Editing a nanobody against an Acorus protein

The target is a 3'-5' exonuclease domain-containing protein from Acorus.

Target sequence: MTDPSRITIERLSDYTFTVQFFNDAHITTTVTTTDDVVTEWVNHVFFIQQCHGSRLIVGLDIDWRPKINGHQDKSVAMFKLCVGDLCLVFRFLPHRNLPNALFNLLSSRQFIFVGVWNNGDYEELFLNYQIRMLNAYDLRMVAVEKSGRGEMLGMLLTGLAREVLGREVEKPRGLRHAMWEHMSLNVEQIMYACVDAFLVLQIGRQLL

Starting nanobody, numbered sequentially rather than by an antibody scheme: EVQLVESGGGLVQAGGSLRLSCVASGITLSRDLLAWYRQPPGNERDWVATIYKDLTGYADSVKGRFTVSRDNAKNTLYLQMNSLEPEDTATYYCWDNNRYIWGQGTLVTVSS

The two are predicted to dock like this:
Amino acid sequence: MTDPSRITIERLSDYTFTVQFFNDAHITTTVTTTDDVVTEWVNHVFFIQQCHGSRLIVGLDIDWRPKINGHQDKSVAMFKLCVGDLCLVFRFLPHRNLPNALFNLLSSRQFIFVGVWNNGDYEELFLNYQIRMLNAYDLRMVAVEKSGRGEMLGMLLTGLAREVLGREVEKPRGLRHAMWEHMSLNVEQIMYACVDAFLVLQIGRQLL
Amino acid sequence: EVQLVESGGGLVQAGGSLRLSCVASGITLSRDLLAWYRQPPGNERDWVATIYKDLTGYADSVKGRFTVSRDNAKNTLYLQMNSLEPEDTATYYCWDNNRYIWGQGTLVTVSS
């Protein structure tokens, strides 16, 4: 029996993996904490966009750190981006500047950014990083607009994937606990980080 | 402090060739995504060619006639323009996508 949610992962190099979402795509996933690796990934994306000639849709999923003491600015723990069959999983360590290449990508009118932004992600990116995404869509809002179903505004990514794509994705319990703060991502964490950004992209492509 | 300086423009007859250069100072170009753009008189700035590592891409209007290249030892971006047409008349600009900087431009005029 074929499991439509079967996902596999294979390491290609020190920071590159292939994630296969059953029968749909081979996603080349770059996983890093290093600004230079992010810059190289972003440069490749800009090259593809420029040769394509029109705006590309990028799935953007963000893991935010919990606030400590209630008065600290919100910070990103991890950026997850997917464009075409390329994915970036960038663990953004505390007290580091955002790489200029990533700021330029997120601020570029050459891309359309889509997300399931239950955490006020659009506003928080501006407040904390001065990032203004010029062409950005919260897929919950787009789904409501297209369907007339107001309850879709409250859905999480897995709910939208089910309703829009007809896809069920089960994540292990506890996958998100504290794993960003103190340890490298394991293979399962990388796999589901890629799946998150990929699903966001696919929902965006379906609705836009 | 950081500058891109184009040169090599001029007047040329249709069918002729020119090579444009873009020399960088204050930065190293070797790892950057670099591009050529052009602005025809009275028009918007148009993409011409892009180079990143050994990948190159071209606008349809110049494909097969123009070649972008880079000399890392000289920190210089090049655009070889062959089989020039009057429609290629424009001010040509180099651009560093990583640093968001433009050169000053060099004028190419192709007479019929």

All structures and binding outcomes here are computed predictions, with no experiment behind them.

The first candidate, Y52N in the binder's CDR2, is predicted to enhance affinity over the starting design. The tyrosine hydrogen bonds to the backbone of target E40 and lies against target N43 and H44. Asparagine keeps only the N43 contact from that set but also meets target F47, so the smaller side chain may fit this stretch of helix more comfortably. This becomes the incumbent, the best design so far and the base for further edits.

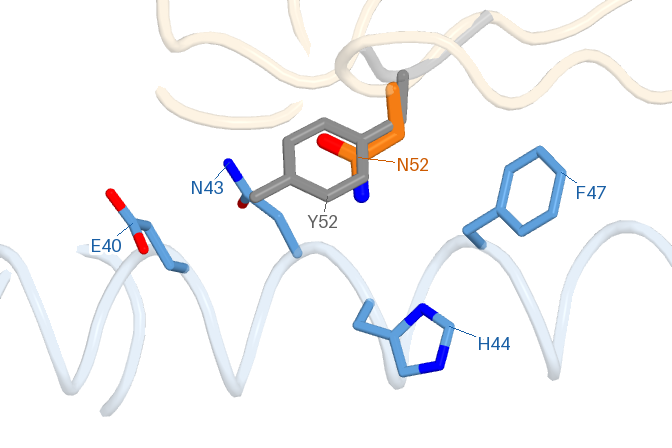
Y52N beside target E40, N43, H44 and F47, with the old side chain gray, the new one orange and target residues blue. In every panel, a dashed line is a polar contact in that particular model; the text counts only contacts that most of the models share.

Carrying L55E, also in CDR2, the binder is expected to attach more firmly. Leucine rests against target F47, and glutamate keeps that contact while adding a hydrogen bond to target H44. Its carbon stem can lie along a ring while its carboxylate accepts a bond from histidine, which probably explains the gain. L55E joins Y52N in the incumbent.

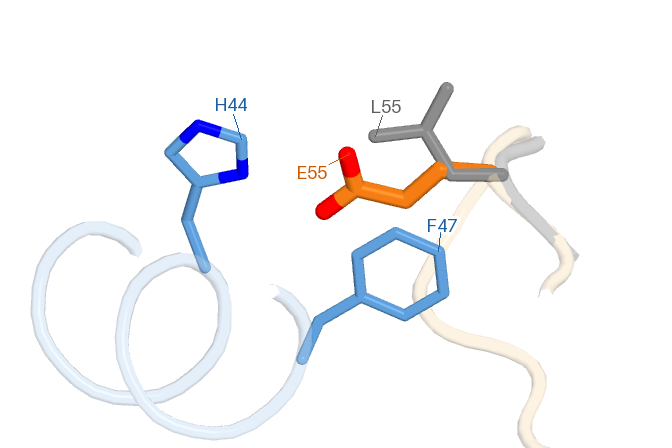
L55E with target H44 and F47.

In the D32P+L33S candidate, predicted recognition of the target is far poorer. In the incumbent's CDR1, D32 only grazes target N43, while L33 nestles against target N43, F46 and F47. The edited binder cannot be placed reliably on the target. Proline may constrain the loop and serine offers little hydrophobic surface, but their effects cannot be separated.

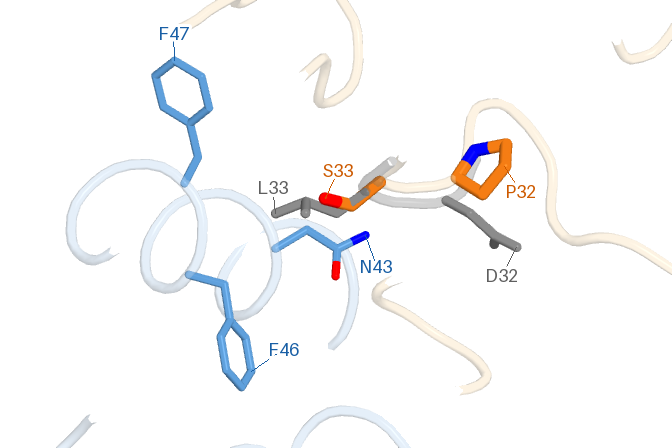
D32P+L33S overlaid on the incumbent's pose, with target N43, F46 and F47.

N97Q, in CDR3, is predicted to leave the binder about as potent as the incumbent. Either amide makes only glancing contact with target F46 and N104. Neighboring binder N98 loses its backbone hydrogen bond to target N104, apparently at little cost. The incumbent keeps N97.

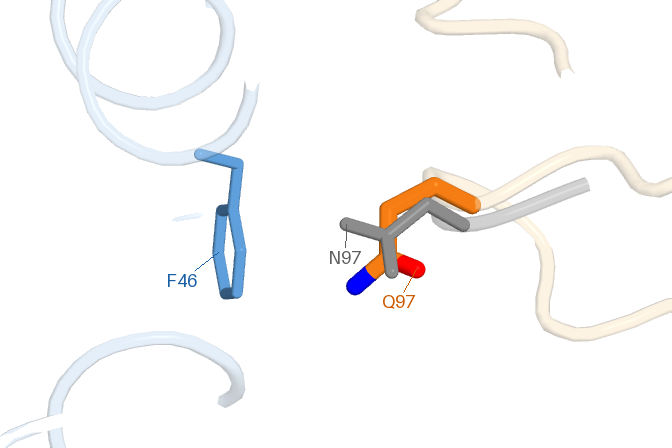
N97Q with target F46.

For E55N, computed affinity is far lower than the incumbent's. Glutamate engages target H44 and F47, whereas asparagine yields no dependable bound structure. Shorter and uncharged, it may be unable to reproduce the bond to the histidine.

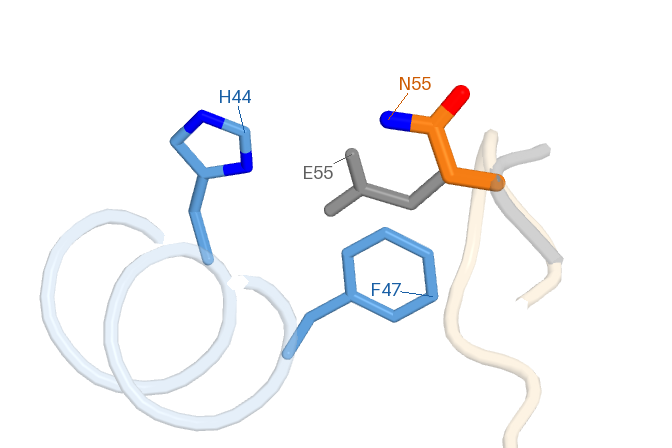
E55N overlaid on the incumbent's pose, with target H44 and F47.

E55Y behaves in the prediction as a severely compromised binder. Tyrosine could in principle stack on target F47 and hydrogen bond to target H44, but no convincing binding arrangement emerges. Reach and a polar tip seem insufficient, which points to glutamate's charge or slimmer shape.

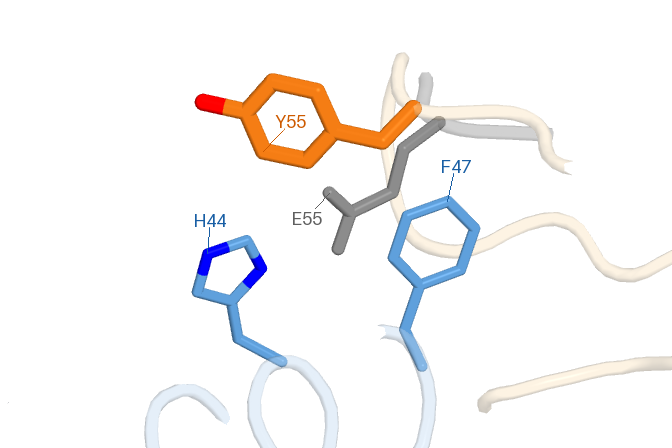
E55Y with target H44 and F47.

L33F, compared with the incumbent, is predicted to reduce affinity sharply. Phenylalanine keeps leucine's contacts with target N43, F46 and F47 and extends to target Q50, which also gains a hydrogen bond from binder T50. However, binder R31 loses its salt bridge to target D36 and its backbone hydrogen bond to target N43, and binder N52 comes off target F47. The larger ring seems to displace its neighbors.

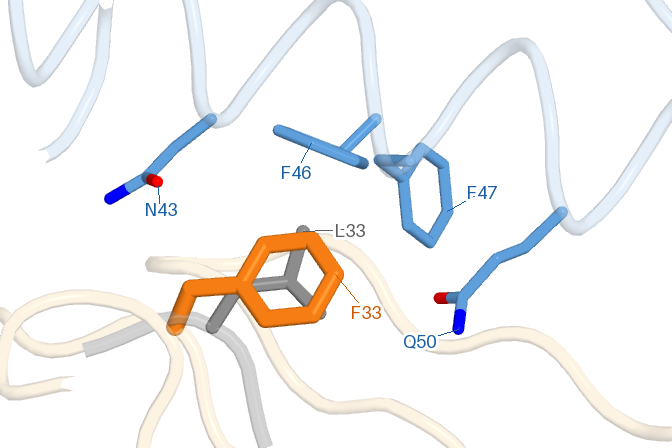
L33F with target N43, F46, F47 and Q50.

With E55P+N98T, the binder is expected to hold on far less firmly. The incumbent's E55 bonds to target H44, and its N98 bonds to target N43 and makes a backbone hydrogen bond with target N104. The candidate's position on the target is too uncertain to read contacts from. Polar links in CDR2 and CDR3 are both at stake, so neither edit can take the blame alone.

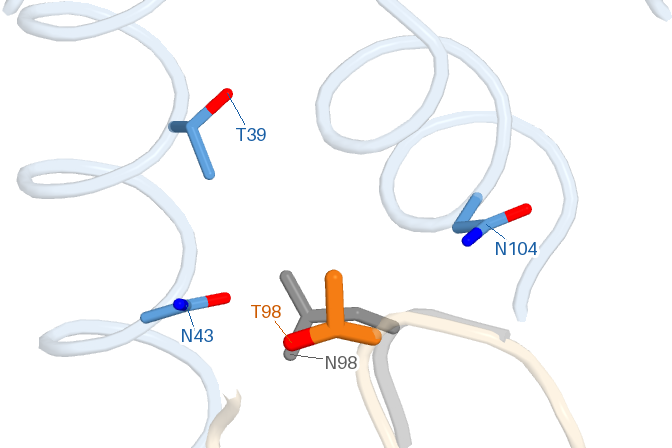
N98T overlaid on the incumbent's pose, with target T39, N43 and N104.

In the L33G candidate, modelled recognition is much poorer. Glycine gives up leucine's packing against target F46 and F47 and only brushes target N43. As with phenylalanine, binder R31 loses its links to target D36 and N43, and binder N52 leaves target F47. New hydrogen bonds, from binder W47 and T50 to target Q50 and from binder N97 to target N43, do not compensate. Too little bulk here appears to unsettle the interface much as too much does.

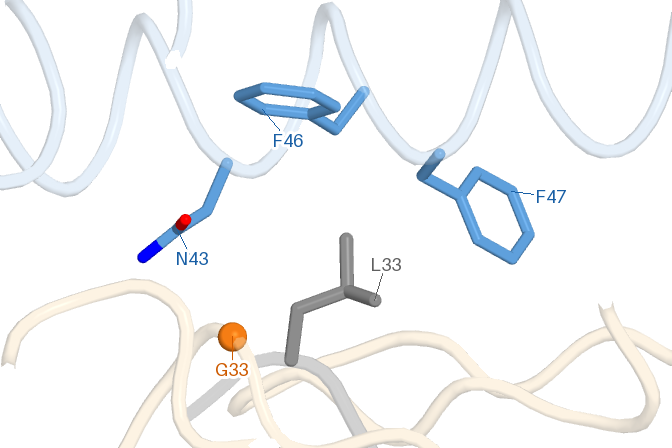
L33G with target N43, F46 and F47.

D32N+E55L is predicted to make the binder far less potent. It removes a negative charge near target N43 and the group that bonds to target H44, and no trustworthy complex results. Leucine at binder position 55 has already fared worse than glutamate, but the share owed to D32N is unknown.

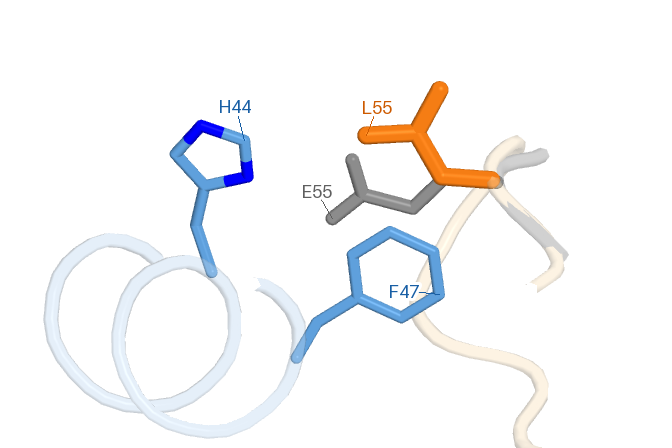
E55L overlaid on the incumbent's pose, with target H44 and F47.

For L33V, predicted affinity is similar to the incumbent's. Valine still sits against target N43 but no longer against F46 or F47. Target Q50 trades its hydrogen bond with binder Y37 for bonds with binder T50 and N97, while the binder's R31 and N52 contacts survive. A medium, branched hydrophobic side chain may be enough to keep those neighbors seated, even without reaching the rings. The incumbent retains L33.

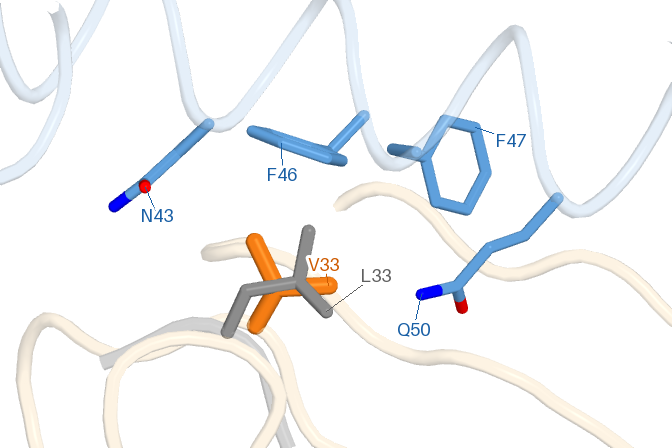
L33V with target N43, F46, F47 and Q50.

T50L, in CDR2, is modelled as a weaker binder. Leucine preserves threonine's contact with target F47 and also presses against target Q50, which loses its hydrogen bond to Y37 in the binder's framework. The extra nonpolar bulk may crowd the glutamine, and unlike in L33V, no replacement bond appears.

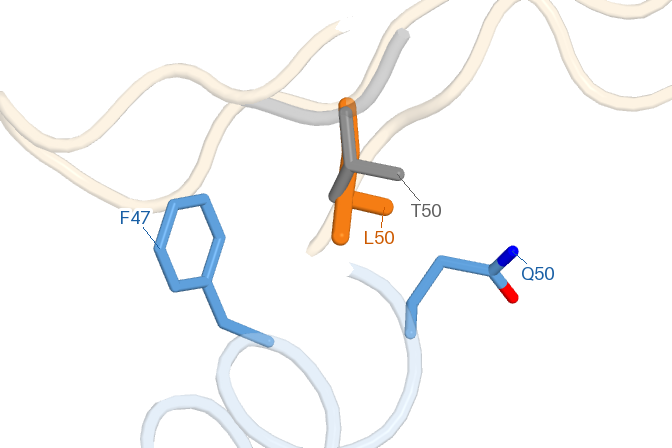
T50L with target F47 and Q50.

R31I+Y100G is predicted to roughly preserve affinity. In CDR1, isoleucine drops arginine's salt bridge to target D36 but keeps the backbone hydrogen bond to target N43. In CDR3, glycine loses tyrosine's packing on target N104 and finds no lasting contact. Both original side chains look dispensable, although opposing effects could be cancelling. The pair is not carried forward.

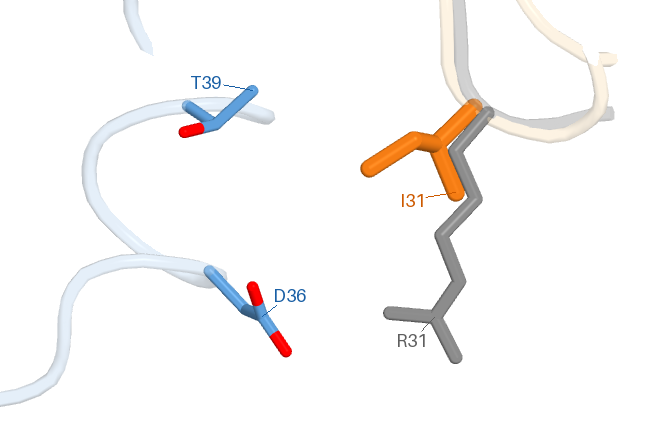
R31I with target D36 and T39.

Carrying K53T, the binder is expected to attach much less firmly. This CDR2 lysine forms a salt bridge with target E40, and with threonine there is no well-defined bound position. A short, neutral side chain cannot replace that charge pairing, which is a plausible reason for the loss.

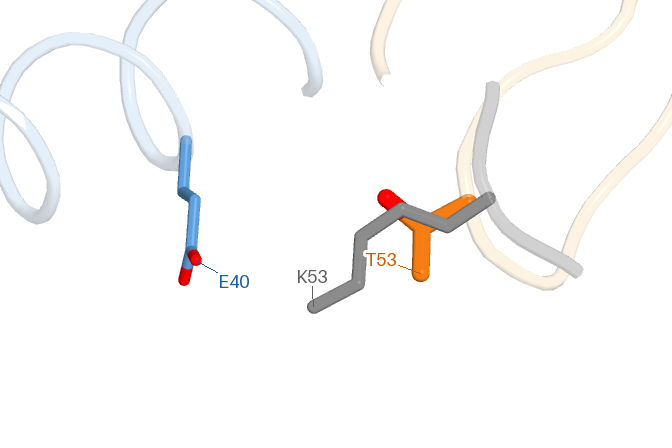
K53T overlaid on the incumbent's pose, with target E40.

In the D32R candidate, computed recognition is far poorer, and the binder cannot be placed with any certainty. The aspartate hardly meets target N43, so its contacts do not explain the result. Reversing the charge and adding bulk might disturb the shape of CDR1.

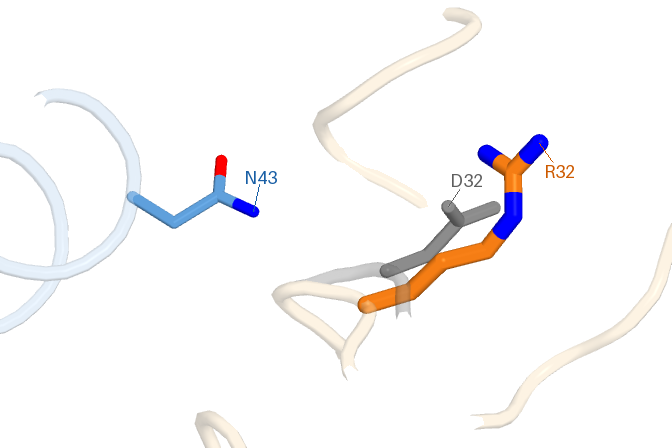
D32R overlaid on the incumbent's pose, with target N43.

T56V+Y100L behaves in the prediction as an improved binder. In CDR2, valine skims target F47 just as threonine does. In CDR3, leucine takes over tyrosine's contact with target N104, and binder N97 now settles against target F46. Both edits remove a hydroxyl and leave an aliphatic side chain, which may allow a closer fit, but neither can be credited alone. Both enter the incumbent.

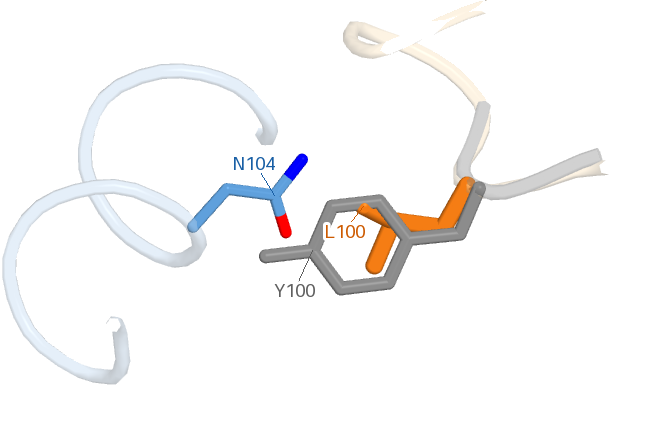
Y100L with target N104.

The best design overall is Y52N+L55E+T56V+Y100L. It is predicted to bind far better than the starting nanobody, and its interface is modelled with confidence.

Final sequence: EVQLVESGGGLVQAGGSLRLSCVASGITLSRDLLAWYRQPPGNERDWVATINKDEVGYADSVKGRFTVSRDNAKNTLYLQMNSLEPEDTATYYCWDNNRLIWGQGTLVTVSS

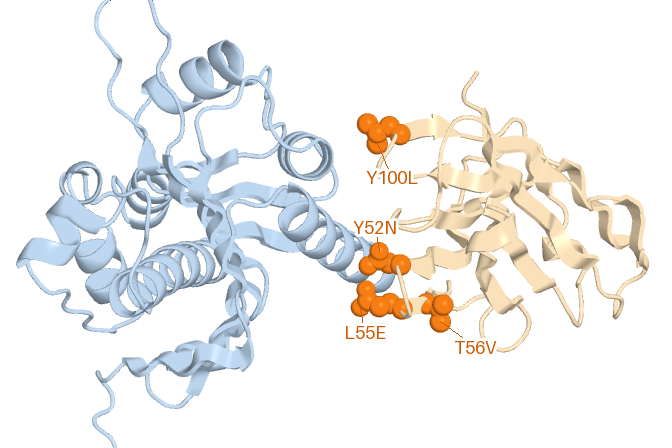
The whole final complex, with the target pale blue, the binder pale orange and the side chains changed from the start as orange spheres.

The predictions favor a binder that covers the target's helical face around N43, F46 and F47 and supplies polar partners nearby. In the binder's CDR2, they prefer asparagine to tyrosine at 52, threonine to leucine at 50, and glutamate to everything else tried at 55, where it bonds to target H44 while resting on F47. They also favor keeping binder K53, although its salt bridge to target E40 is not among the final design's modelled contacts. In CDR1, position 33 does best with a medium aliphatic side chain, leucine or valine.

Around that center, binder Y37 and W47 meet target Q50, while binder N98 and the backbone bond at binder position 31 hold target N43. Valine at 56 and leucine at 100 are favored as a pair. The predictions argue against phenylalanine or glycine at 33, arginine at 32, and losing the charge at 53 or 55. They also disfavor edits that gain new contacts while pulling neighboring residues off the target.